Q: The target is a transcriptional repressor, or possibly one domain of it: MPKIKWTPQRLAILKYLDGNKQHPSAEEIYEALSKDFPTMSVATVYNVLEFLKRTGRVKEIHVDPEKRRFDPDTTEHHHAICVKCKKVFDIYQKVELPDLHKYLTQFDILDAKLTVDVLCPECKKKKDFKLGLKEYKCSQCGSIRTAKHKPQKCPSCGSRGSLKEIKQH

The starting nanobody, numbered sequentially along its chain, is: QVQLQESGGGLVQPGGSLRLSCAASGSTVSTNSVGWYRQAPGKQREPVAISFTRGSTDYAEPVKGRFTISRDNAQNKVYLQMNSLKPEDTAVYYCWLKEPGKPPESWGQGTQVTVSS

Predicted structure:
């Protein structure tokens, strides 16, 4: 890892990010530190984050289409985002990705990242038809799932063709 | 409430060694970033060492190669091993602990290190 010349702002942002599992944006970092650093601008936070990315201390994650998010855990792992509340969750388990070479025979595959749009457990309790989400019940195991499109396979029991849309009242 | 208590400071000859200790309560060393700052008379407080939650460490340039930060998670302590001490290392040394995503870190009251013949 390259040496870092410490400035007060660089160290403060590093310390804020270390172990932080909230995947903050630059604006969130700025708001958290602005009382301790009243002369620090949002632009300074972005510049420090770009420096920390370049030196391997933080990575930018691309799971949120609306905000640039940063993860101090630079180890390989994946992310999910709740489409309703926008919370980001780490996926540390090794996920077996499908064999992409058979679909990309003319390409050199340099990297593959899993990004998952989810409805988190808290948001699952709230029905929100504005997101175009529908509820489906498995006729085999009875589990209830929320999805944009009817799944071909029940995620709980693996049964194919068993999911039926639950009609709205 | 997080409380930090430093110890192990004192008077030492140039070229000598000291080991500072920081006992933490109210939070856990193993899950947080921890580190050391120092403040010499008439100077601003400056960073000395940091131990990140995932195990990596970093040091200020003047102490690199001479100082080593370490943790004892079982005793909830942080250490600073200081070797090849120089008069320029004379300062009050402060332990700090920062819980992720919470802006104010916790600080100890400091321990005096004096390097003089």
């Amino acid at each position: 890892m390259p040496k870092i010349k410490w400035t007060p702002q660089r160290l403060a942002i590093l310390k804020y990010l270390d172990g932080n599992k909230q995947h903050p944006s630059a604006e969130e970092i700025y708001e958290a530190l602005s009382k301790d650093f009243p002369t620090m601008s949002v632009a300074t936070v972005y510049n420090v984050l770009e420096f920390l990315k370049r030196t391997g201390r933080v990575k930018e994650i691309h799971v949120d289409p609306e905000k640039r998010r940063f993860d101090p855990d630079t180890t390989e792992h994946h992310h999910a985002i709740c489409v309703k509340c926008k919370k980001v969750f780490d996926i540390y388990q090794k996920v077996e990705l499908p064999d992409l070479h058979k679909y990309l025979t003319q390409f050199d595959i340099l990297d593959a990242k899993l990004t998952v749009d989810v409805l988190c457990p808290e948001c699952k309790k709230k029905k929100d038809f504005k997101l175009g989400l529908k509820e489906y019940k498995c006729s085999q195991c009875g589990s209830i799932r929320t999805a944009k499109h009817k799944p071909q396979k029940c995620p709980s029991c693996g049964s194919r063709g068993s999911l039926k849309e639950i009609k709205q009242h | 409430q997080v409380q930090l208590q430093e110890s192990g400071g004192g008077l030492v000859q140039p070229g000598g060694s000291l080991r500072l200790s920081c006992a933490a309560s109210g939070s856990t060393v193993s899950t947080n970033s921890v580190g050391w700052y120092r403040q010499a008379p008439g100077k601003q407080r400056e960073p000395v060492a940091i131990s990140f939650t995932r195990g990596s460490t970093d040091y200020a340039e003047p102490v690199k190669g001479r100082f080593t930060i370490s943790r004892d998670n079982a005793q909830n302590k942080v250490y600073l091993q200081m070797n090849s001490l120089k008069p320029e290392d004379t300062a009050v040394y402060y332990c700090w602990l920062k819980e992720p995503g919470k802006p104010p870190e916790s600080w100890g009251q400091g321990t005096q290190v004096t390097v003089s013949s």

How does it sit?

A: All structures and binding outcomes here are computed, not measured. The binder's CDR2 lies against target Trp6, Leu14 and Asp18, with salt bridges to Arg57 and Asp73. Its CDR3 meets target Lys15 and Gly19, while its framework reaches Lys3, Trp6, Leu11 and Lys15.

Q: Consider changing binder serine 33 to phenylalanine and arginine 54 to histidine. Does that raise, lower or preserve binding?

A: It lowers predicted binding sharply. No reliable pose emerges. Phenylalanine may crowd target Asp18, which Ser33 in CDR1 touches, and histidine probably sacrifices Arg54's salt bridge to target Asp73.

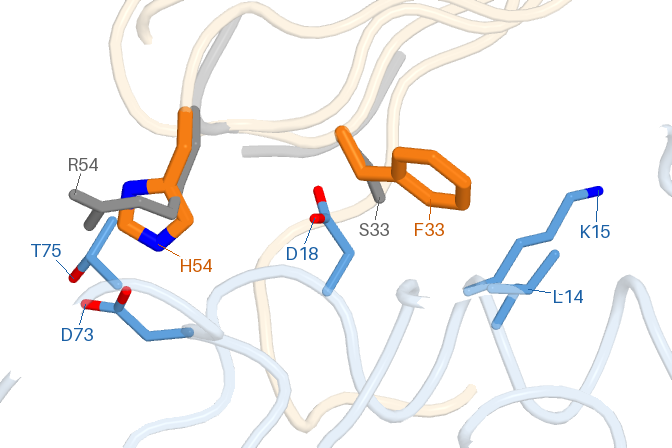
Serine 33 to phenylalanine and arginine 54 to histidine near target Asp18 and Asp73, with old side chains gray, new ones orange and target residues blue. The close-ups each come from a single predicted structure, whose polar contacts are dashed; some don't hold up in repeat predictions, and the text doesn't count them.

Q: Do aspartate 58 to leucine and tryptophan 96 to tyrosine damage binding?

A: They don't; predicted binding improves, making this the best design so far. Leu58 in CDR2 gives up a salt bridge to target Arg57 but keeps a hydrophobic contact with Trp6. Tyr96 in CDR3 rests against target Lys15, as tryptophan does, and binder Gly101 gains a backbone hydrogen bond to target Tyr16. Either edit could be responsible.

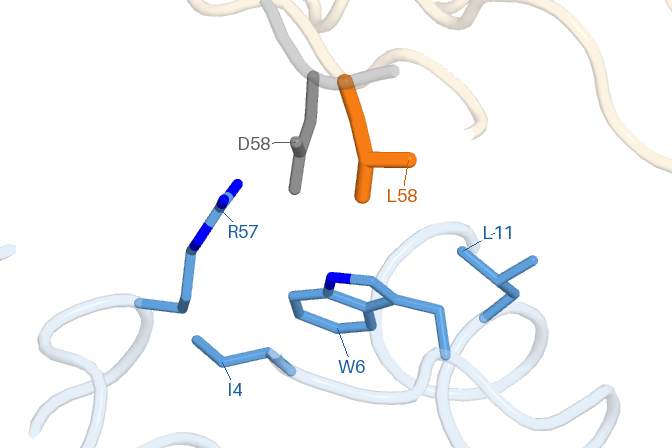
Aspartate 58 to leucine beside target Trp6 and Arg57.

Q: Does a mutant of that design with arginine 54 to aspartate and glutamate 105 to serine hold on more tightly?

A: Seemingly not; its predicted grip loosens greatly, with no dependable pose. The edits remove the charges that pair with target Asp73 and Lys15, and Asp54 may repel Asp73.

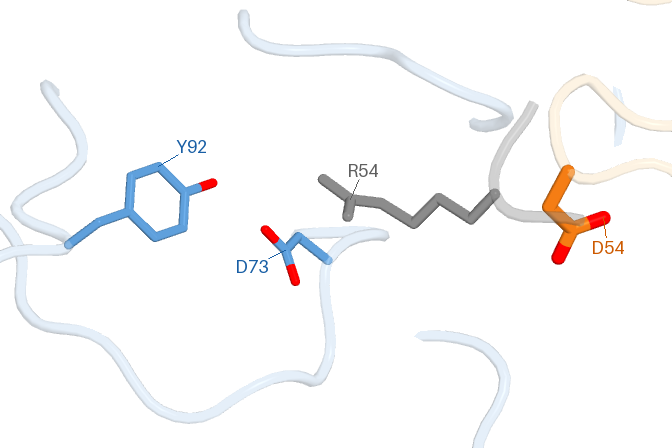
Arginine 54 to aspartate near target Asp73.

Q: What do phenylalanine 52 to leucine, leucine 58 to isoleucine and glutamate 105 to leucine do?

A: They badly impair predicted binding. Leu52 still meets target Leu14 and Asp18, and Ile58 still meets Trp6, though perhaps less snugly. Salt bridges vanish between position 105 and target Lys15, and between binder Glu61 and target Lys3.

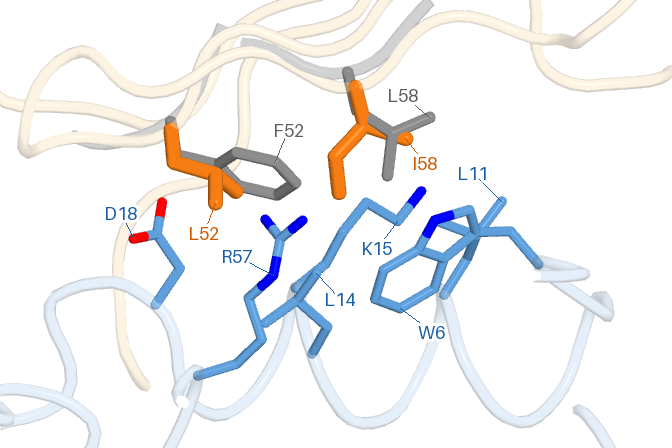
Phenylalanine 52 to leucine and leucine 58 to isoleucine near target Trp6, Leu14 and Asp18.

Q: Consider leucine 58 back to aspartate, with proline 103 to leucine. Where does binding go?

A: It is predicted to stay about level, so neither edit is kept. Asp58 pairs with target Lys3 and Arg57, and Leu103 extends the contact with target Tyr16 to Ala32 and Leu33. Binder Glu61 loses Lys3, however, so gains and losses may cancel.

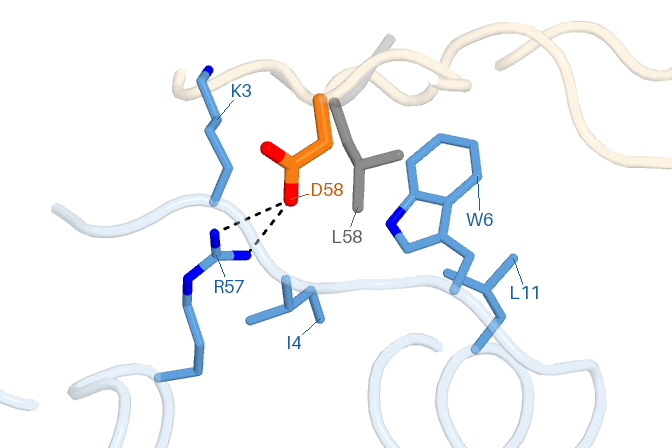
Leucine 58 to aspartate near target Lys3, Trp6 and Arg57.

Q: Do lysine 98 to glutamine and proline 103 to alanine hurt?

A: No; predicted binding improves, and both join the best design so far. Gln98 keeps the contact with target Lys15 without setting one positive charge beside another, which may help. Ala103 only grazes target Tyr16, where proline sits closely, so added contact doesn't explain the gain.

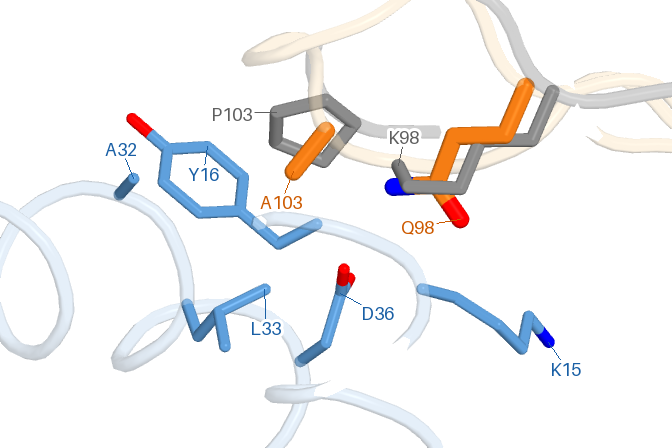
Lysine 98 to glutamine and proline 103 to alanine near target Lys15 and Tyr16.

Q: Is the hold tighter with serine 33 to arginine, phenylalanine 52 to glycine and proline 100 to histidine?

A: Seemingly not; it is predicted to be far weaker, and no convincing pose forms. Arginine brings positive charge near target Lys15, glycine removes the ring covering Leu14, and histidine replaces the rigid proline against Gly19. Any of these could matter.

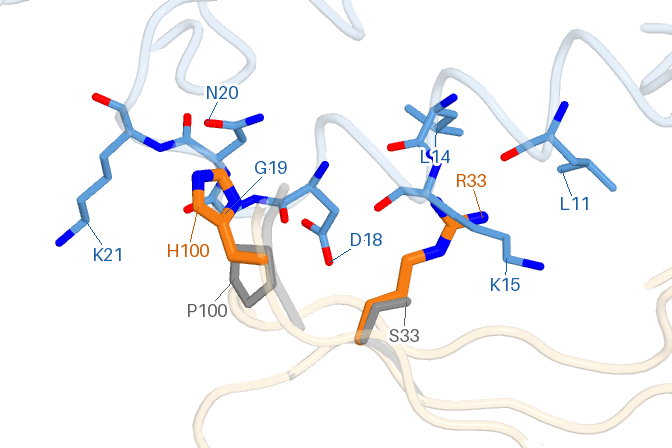
Serine 33 to arginine and proline 100 to histidine, laid onto the earlier design's pose, near target Lys15, Asp18 and Gly19.

Q: Explain the effect of tyrosine 96 to tryptophan, glutamine 98 to tyrosine and proline 104 to serine.

A: They greatly impair predicted binding. Both new rings lie against target Lys15, while Ser104 loses proline's faint contact with target Asp36. Hydrogen bonds from binder Tyr37 to Lys15 and binder Gly101 to target Tyr16 disappear. Others form elsewhere, but the bulkier pair may disturb the fit.

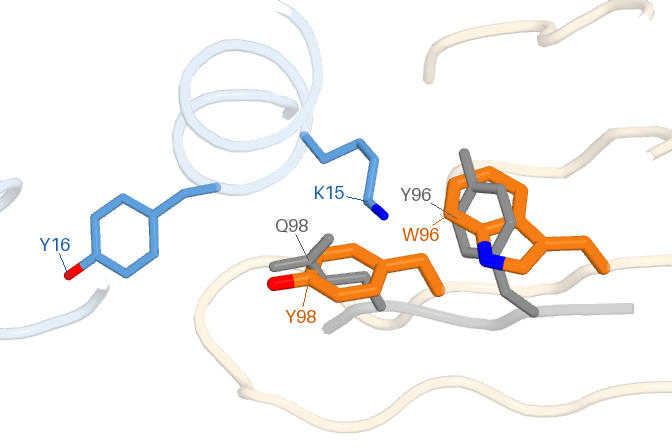
Tyrosine 96 to tryptophan and glutamine 98 to tyrosine beside target Lys15 and Tyr16.

Q: Do phenylalanine 52 to histidine and proline 104 to tyrosine raise, lower or preserve binding?

A: They lower it steeply in the prediction, leaving no trustworthy pose. Histidine is more polar and may suit target Leu14 poorly, while losing Pro104 could loosen CDR3.

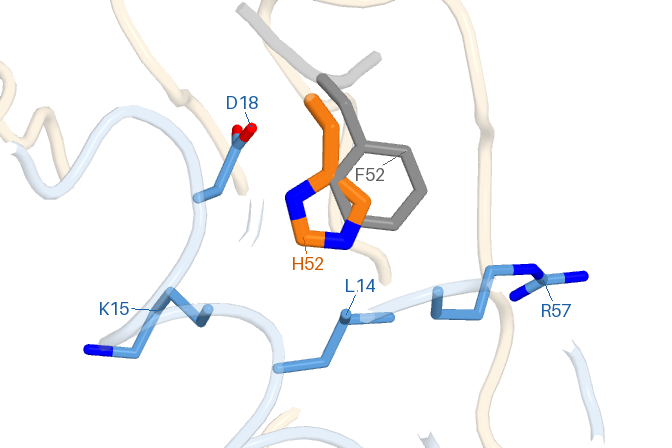
Phenylalanine 52 to histidine near target Leu14 and Asp18.

Q: Are isoleucine 50 to tyrosine, phenylalanine 52 to glutamine and tyrosine 96 to glycine damaging?

A: They are; predicted binding suffers heavily. Tyr50 fills out against target Leu11, Leu14 and Lys15 and hydrogen-bonds to Asp18, and Gln52 bonds to target Arg57. Yet position 52 leaves Leu14 and position 96 leaves Lys15, losses that may outweigh the additions.

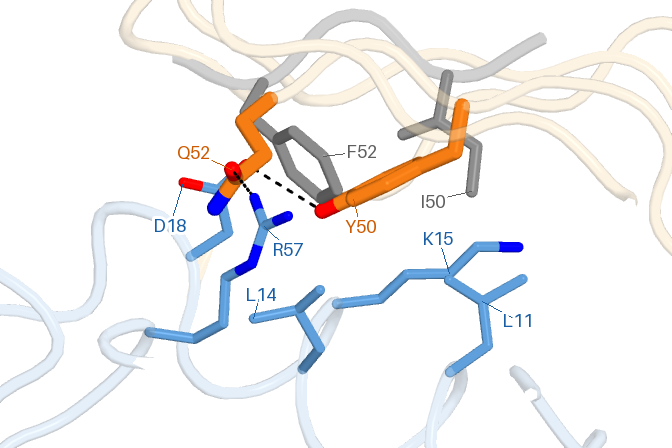
Isoleucine 50 to tyrosine and phenylalanine 52 to glutamine near target Leu14, Lys15 and Asp18.

Q: Do serine 33 to alanine and glutamine 98 to aspartate tighten the grip?

A: Seemingly not; predicted binding falls a long way, without a credible pose. Ser33 only brushes target Lys15 and Asp18, and aspartate might be expected to suit Lys15, so the old contacts don't explain this.

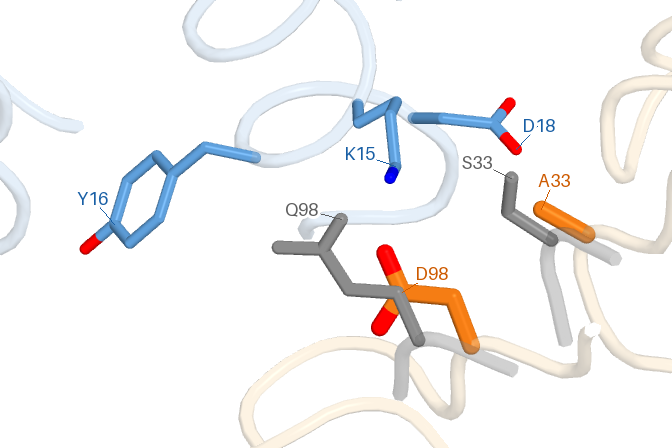
Serine 33 to alanine and glutamine 98 to aspartate near target Lys15 and Asp18.

Q: What do tyrosine 96 to aspartate and glycine 101 to proline do?

A: They impair predicted binding. Asp96 trades the ring's contact with target Lys15 for a salt bridge. Position 101 loses its backbone hydrogen bond to target Tyr16, possibly because proline has no amide hydrogen and restricts the loop's shape.

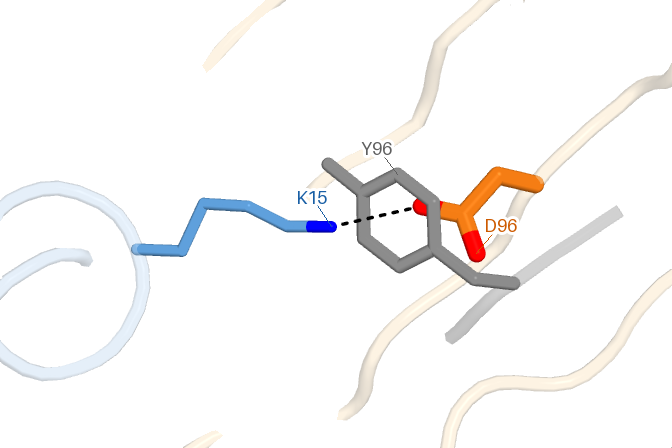
Tyrosine 96 to aspartate beside target Lys15.

Q: Consider tyrosine 96 to arginine, glycine 101 to methionine and lysine 102 to tyrosine. How does binding respond?

A: It is predicted to drop severely. The pose shifts: Arg96 leaves target Lys15, perhaps repelled, and pairs with Asp36. Met101 meets target Gln22 instead of Tyr16, and Tyr102 finds no lasting partner.

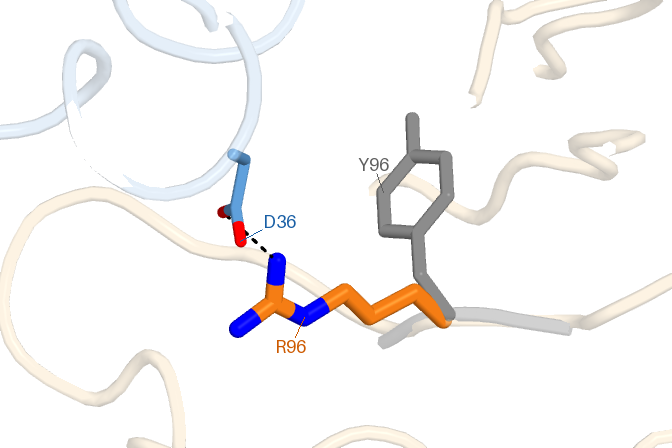
Tyrosine 96 to arginine beside target Asp36, with the old binder laid onto the new pose.

Q: Do serine 33 to glutamine, tyrosine 59 to serine and glutamate 105 to methionine harm binding?

A: They don't; predicted binding improves, and this becomes the best design so far. The longer Gln33 hydrogen-bonds to target Asp18 and to Lys15, including its backbone. Met105 gives up the Lys15 salt bridge but removes a negative charge near target Asp36. Position 59 has no lasting target contact either way. Binder Gln98 gains a hydrogen bond to Lys15, though Gly101 loses its bond to Tyr16. The polar network plausibly helps, but no edit is isolated.

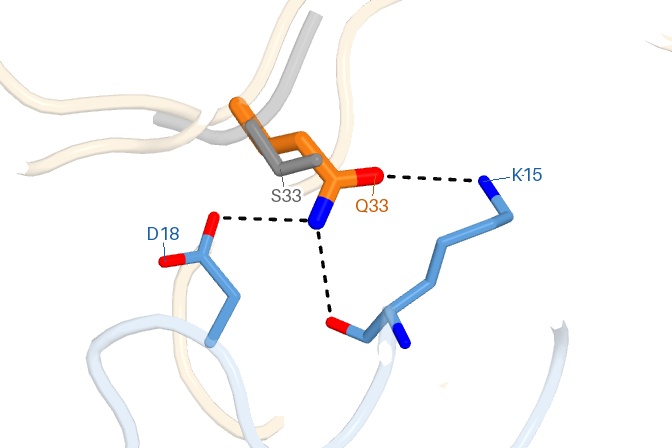
Serine 33 to glutamine beside target Lys15 and Asp18.

Q: Does that design hold tighter with threonine 53 to serine, arginine 54 to leucine and leucine 58 to aspartate?

A: Seemingly not; its modelled grip loosens greatly. Ser53 keeps the hydrogen bonds to target Asp18 but loses threonine's snug fit. Position 54 only skims Asp18 and Asp73 either way, and Asp58 bonds to target Trp6 and Arg57. Meanwhile, binder Gln33 and Gln98 lose hydrogen bonds to Lys15, and Glu61 loses target Lys3, which may explain the fall.

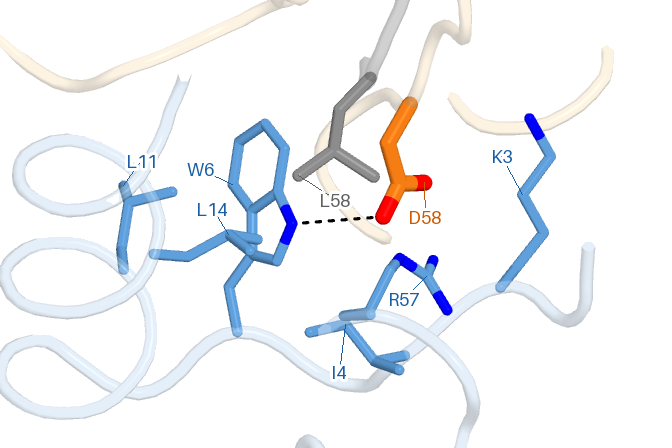
Leucine 58 to aspartate near target Lys3, Trp6 and Arg57.

Q: Which design is best overall?

A: The one carrying Gln33, Leu58, Ser59, Tyr96, Gln98, Ala103 and Met105: QVQLQESGGGLVQPGGSLRLSCAASGSTVSTNQVGWYRQAPGKQREPVAISFTRGSTLSAEPVKGRFTISRDNAQNKVYLQMNSLKPEDTAVYYCYLQEPGKAPMSWGQGTQVTVSS

It is predicted to bind far better than the start, with moderate confidence in its interface.

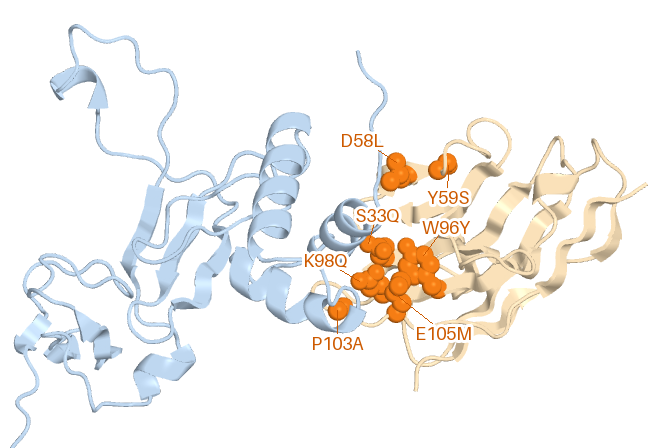
The final complex, with the target pale blue, the binder pale orange and side chains that differ from the start as orange spheres.

Q: What does this target want from a binder?

A: The predictions favor neutral hydrogen-bonding side chains around target Lys15, supplied by binder Gln33, Tyr96 and Gln98, with Gln33 and Thr53 holding target Asp18. Alongside, they favor hydrophobic cover: binder Pro47 and Ile50 on target Leu11, Phe52 on Leu14, and Leu58 on Trp6, although aspartate at 58 can be tolerated. At the edges, binder Glu61 pairs with target Lys3, and Pro100 rests on Gly19.

They disfavor replacing binder Phe52 or Arg54, putting charge at 96, or crowding Lys15 with larger rings, and extra salt bridges don't reliably help. Since every mutant combines edits, each of these preferences remains an inference.